Client: Which surface does this nanobody cover on its target, a peptidyl-tRNA hydrolase from Bacteroidota?
Target: MANNEPKQVLVWRADLRNSNGQKVRTGKIAAQLAHASLGAILNYNLCDYTKLPTPVRQWLEGRFTKICVSVDSEHELLEIYNKAIQTGINVKLIKDAGLTEFNGVPTLTCLCLGPDYPSVIDPITSHLRLL
Starting binder: QVQLVESGGGLVQPGGSLRLSCAASRSDISSYTMGWYRQAPGKERESVASHSSYGNTYYADSVKGRFTISRDNAKNTVYLQMNSLKPEDTAVYYCTTRDPNAPEPSWGQGTQVTVSS

Consultant: It covers a helix and loop around target residues Y81 to N90, plus patches near N43, P53 and D116. Numbering is sequential along each chain, without an antibody scheme. All structures and binding verdicts here are computed, not measured.

Client: The binder's P100, in CDR3, rests against target P53. Would you expect P100→A to loosen its hold?

Consultant: Yes, the predicted hold loosens greatly, and no reliable pose emerges. Proline probably supplies both a packing surface and a rigid loop backbone.

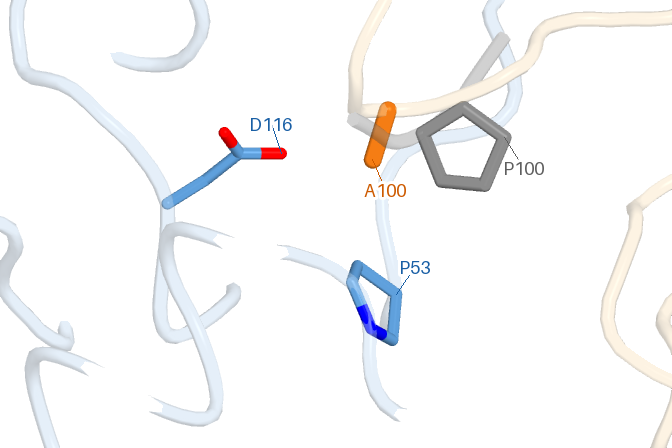
P100→A near target P53 and D116, with the old side chain gray, the new one orange and target residues blue. In every panel, a dashed line is a polar contact in that particular model; the text follows the consensus of the predictions, so the two can differ.

Client: Binder N101 hydrogen-bonds to target T54, including its backbone, and through its own backbone to Y117. What does N101→V do to the complex?

Consultant: It weakens it sharply in the prediction, leaving the binder's placement uncertain. Valine's side chain cannot hydrogen-bond, which likely costs the anchor at target T54.

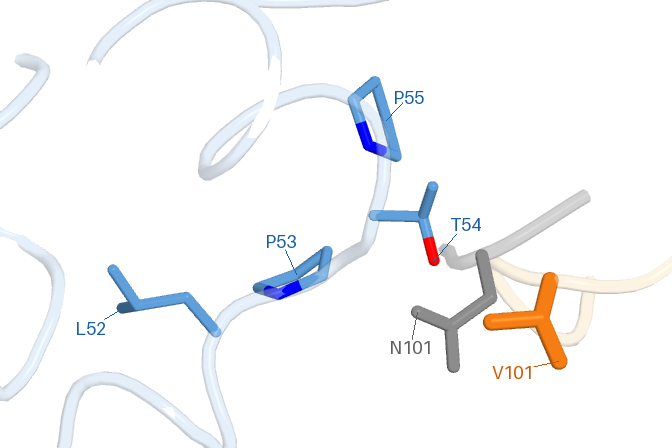
N101→V laid onto the earlier pose, beside target L52 to P55.

Client: In CDR3, binder R98 forms a salt bridge with target D116 and packs against V120. With R98→S, should we expect improvement?

Consultant: No, expect a steep decline, with no dependable model of the complex. Serine presumably lacks the reach and charge to pair with the aspartate.

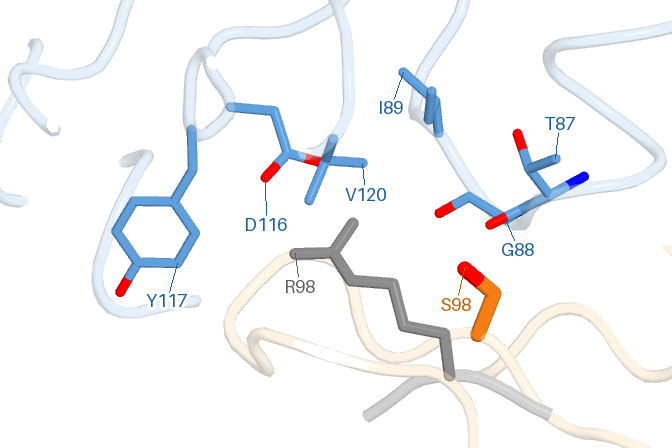
R98→S laid onto the earlier pose, near target D116, Y117 and V120.

Client: Back at the proline touching target P53, does P100→V favour or disfavour binding?

Consultant: It strongly disfavours predicted binding, and the docking is again unresolved. Neither alanine nor the larger valine substitutes, suggesting that proline's ring matters beyond being nonpolar.

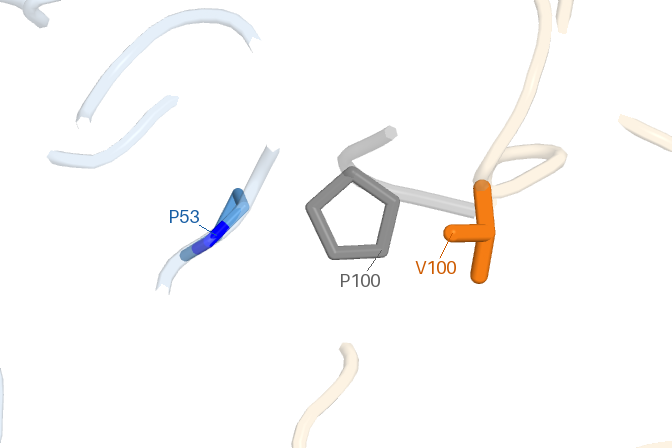
P100→V laid onto the earlier pose, next to target P53.

Client: Binder T33, in CDR1, touches target G88. Would T33→Y loosen the hold?

Consultant: No, the modelled hold tightens greatly, making this variant the current lead. Tyrosine lies across target Q86, T87 and G88 and hydrogen-bonds to the Q86 backbone, as binder Y37 now does too. Glycine's lack of a side chain probably leaves room for the ring.

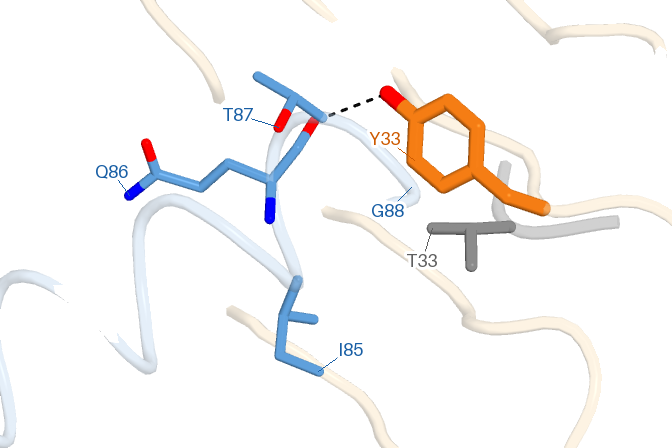
T33→Y alongside target I85 to G88.

Client: In CDR2, binder Y58 packs against target N82, I85 and Q86 and hydrogen-bonds to Q86. How does Y58→N affect the complex?

Consultant: The computed complex is much weaker. Asparagine keeps only the I85 contact. Binder S50 also loses target I85, and binder Y54 loses target N90 and V91, so the large ring may help seat all of CDR2.

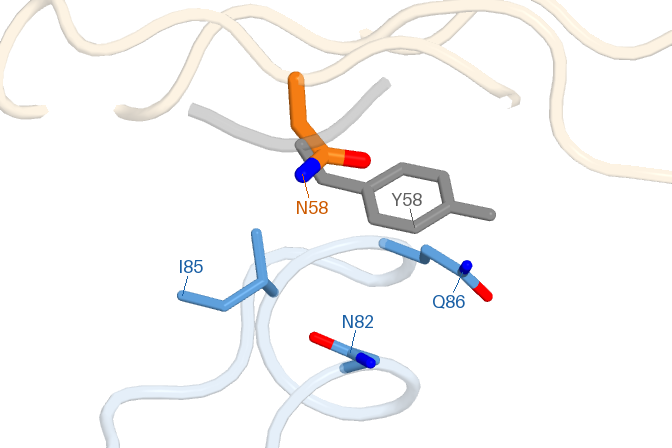
Y58→N facing target N82, I85 and Q86.

Client: In the current lead, binder N101 both packs against and bonds to target T54, and retains its backbone bond to Y117. Should N101→F improve things?

Consultant: No, expect a large decline, without a credible pose. Like valine, phenylalanine has no polar group to offer target T54, and extra bulk apparently cannot compensate.

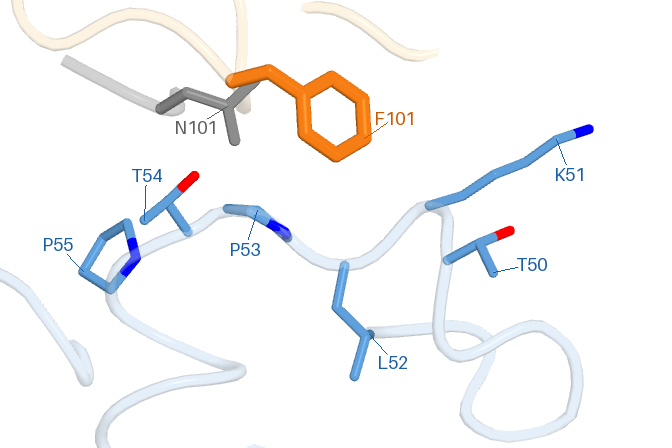
N101→F beside target T50 to P55.

Client: Binder Y33 covers target Q86 to G88 and bonds to the Q86 backbone. Comment on whether Y33→N favours binding.

Consultant: The prediction disfavours it heavily. Asparagine touches only target G88, bonding to its backbone, and binder Y54 loses its packing on target N90. A hydrogen bond seems a poor substitute for the ring's broad coverage.

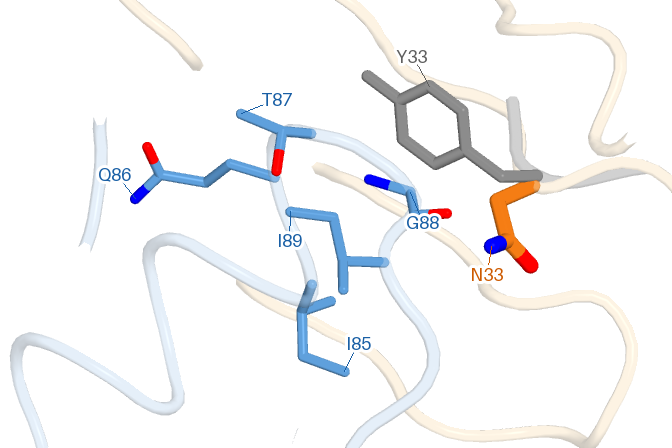
Y33→N alongside target I85 to I89.

Client: Would Y33→K, replacing that same ring over target Q86 to G88, loosen the hold?

Consultant: Yes, drastically in the model, which finds no convincing arrangement. Lysine has length but no flat face, and this uncharged patch probably accommodates its charge poorly.

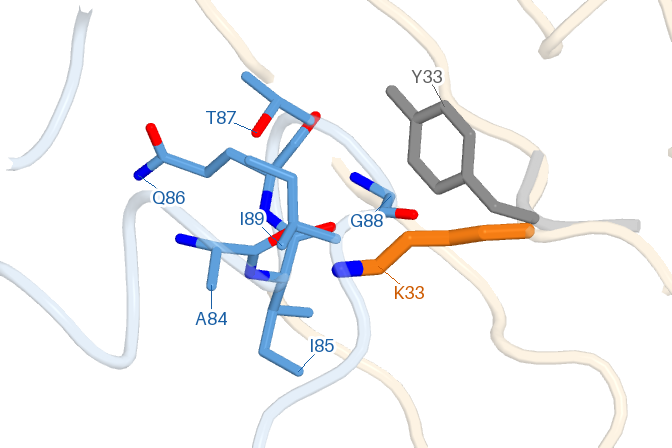
Y33→K laid onto the earlier pose, by target A84 to I89.

Client: Binder Y54, in CDR2, now packs against target N43 and N90 and bonds to the V91 backbone. What does Y54→F do?

Consultant: It strengthens the predicted complex and joins Y33 in the current lead. Phenylalanine keeps target N43 and N90 and adds Y44. The V91 bond disappears, as does binder N56's bond to target Y81. The hydroxyl may have cost more to bury than its bond repaid.

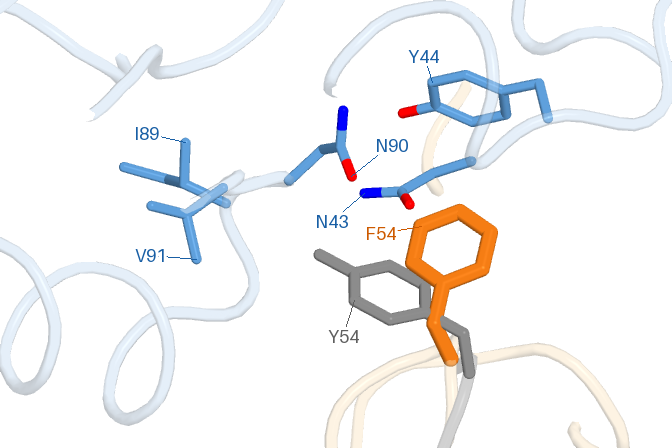
Y54→F among target N43, Y44, N90 and V91.

Client: If Y33→D replaces the tyrosine lying on target Q86 to G88, should the binder improve?

Consultant: No, expect a severe decline, with no trustworthy pose. Aspartate is short and charged. Since threonine, asparagine and lysine also trail tyrosine, the aromatic surface is probably what counts.

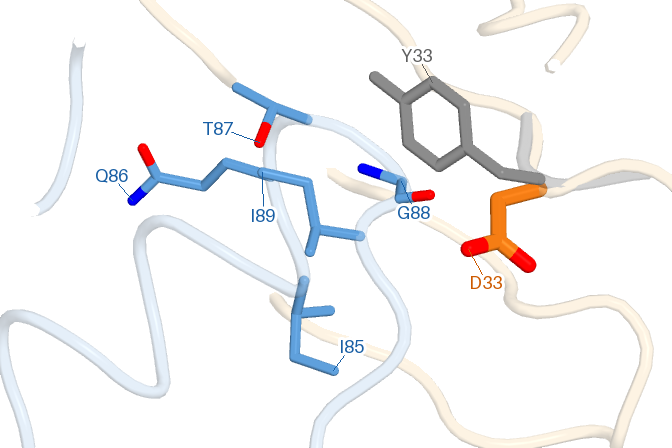
Y33→D laid onto the earlier pose, by target I85 to I89.

Client: Binder F54 touches target N43, Y44 and N90. Does F54→I favour or disfavour binding?

Consultant: It does neither in the prediction, so the current lead keeps F54. Isoleucine touches only target N43, suggesting that nonpolar character matters more here than the ring's additional contacts.

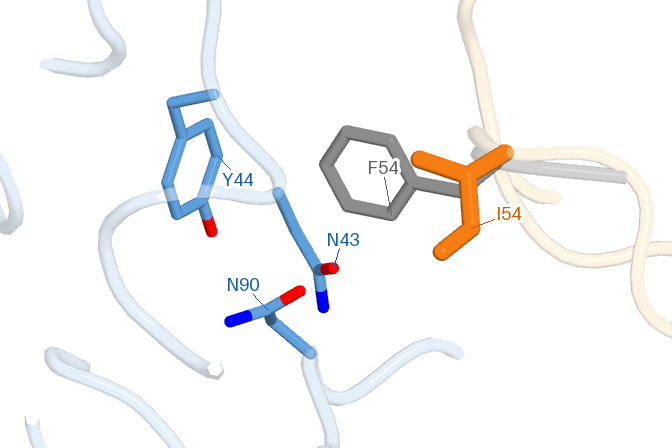
F54→I near target N43, Y44 and N90.

Client: Binder A102, in CDR3, only grazes target Y117. Would A102→Y loosen the hold?

Consultant: No, the computed hold tightens, and Y102 enters the current lead. The tyrosine also just brushes target Y117, so the contacts leave this gain unexplained.

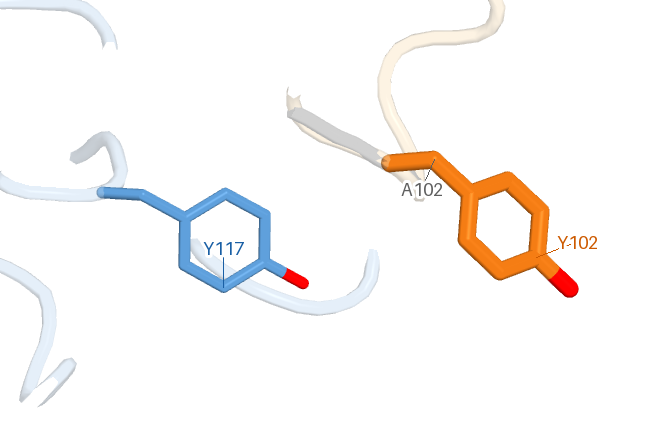
A102→Y next to target Y117.

Client: Binder S50, in CDR2, sits against target I85. What does S50→W do to the complex?

Consultant: It weakens the modelled complex. Tryptophan reaches target I85 and Q86, and binder S47 gains a bond to Q86. However, binder Y33 gives up its Q86 bond and its Q86 and T87 packing for contacts with target I85 and I89. The bulky ring probably crowds it out of a better position.

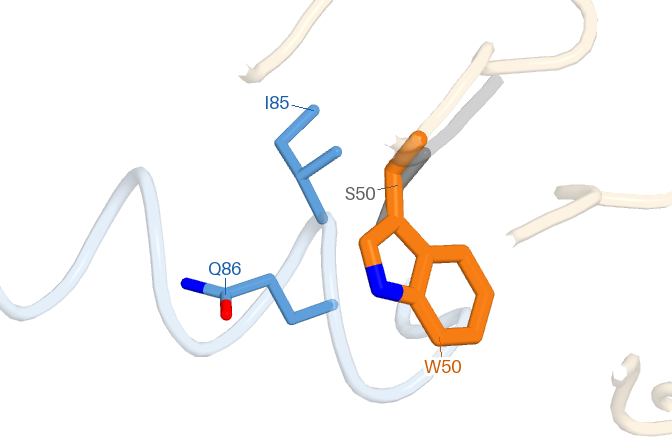
S50→W facing target I85 and Q86.

Client: Binder R98 still pairs with target D116 and touches V120. Should R98→E bring improvement?

Consultant: No, expect a major decline, with the binding pose in doubt. Glutamate would likely repel the aspartate. Together with the serine variant, this points to a need for positive charge.

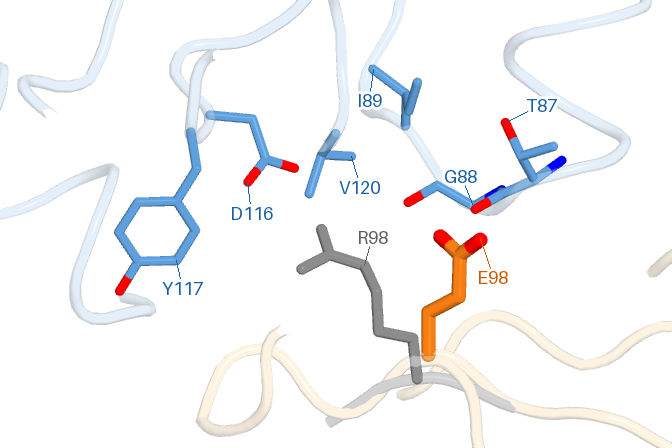
R98→E laid onto the earlier pose, near target D116, Y117 and V120.

Client: Binder N101 still bonds to target T54 and Y117. Comment on whether N101→D favours binding.

Consultant: Predicted binding is essentially unchanged, and N101 stays. Aspartate preserves the bonds and packing at target T54 and the backbone bond to Y117. Its similar shape and hydrogen-bond-accepting oxygens likely provide what valine and phenylalanine cannot.

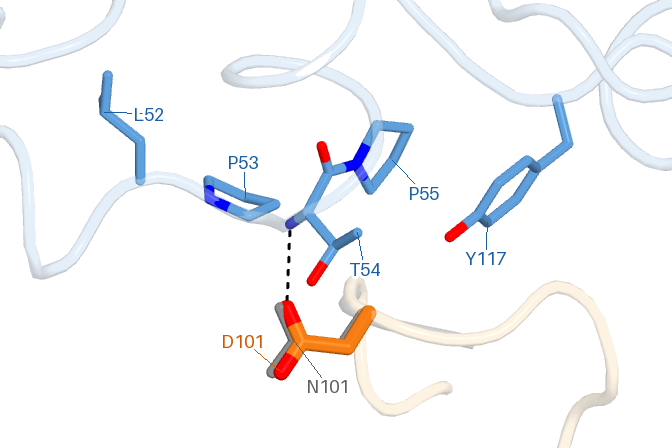
N101→D beside target L52 to P55 and Y117.

Client: Which design comes out best overall?

Consultant: The one carrying T33→Y + Y54→F + A102→Y. It is predicted to bind far better than the start, with a confidently modelled interface.
Final binder: QVQLVESGGGLVQPGGSLRLSCAASRSDISSYYMGWYRQAPGKERESVASHSSFGNTYYADSVKGRFTISRDNAKNTVYLQMNSLKPEDTAVYYCTTRDPNYPEPSWGQGTQVTVSS

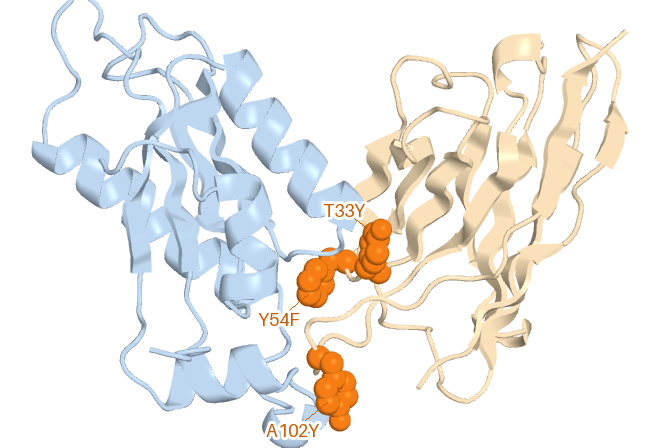
The whole final complex, with the target pale blue, the binder pale orange and side chains that differ from the start as orange spheres.

Client: What does this target want from a binder?

Consultant: The predictions favour binder tyrosines at 33 and 58, spread over target N82 to G88, and a small residue at 50 that leaves Y33 room. Binder position 54 suits a nonpolar side chain against target N43. In CDR3, they favour R98 opposite target D116, P100 against target P53, and asparagine or aspartate at 101 for target T54. Tyrosine at 102 helps for unclear reasons.

They argue against small polar or charged residues at binder position 33, shrinking Y58, tryptophan at 50, removing or reversing R98's charge, replacing P100, and nonpolar side chains at 101.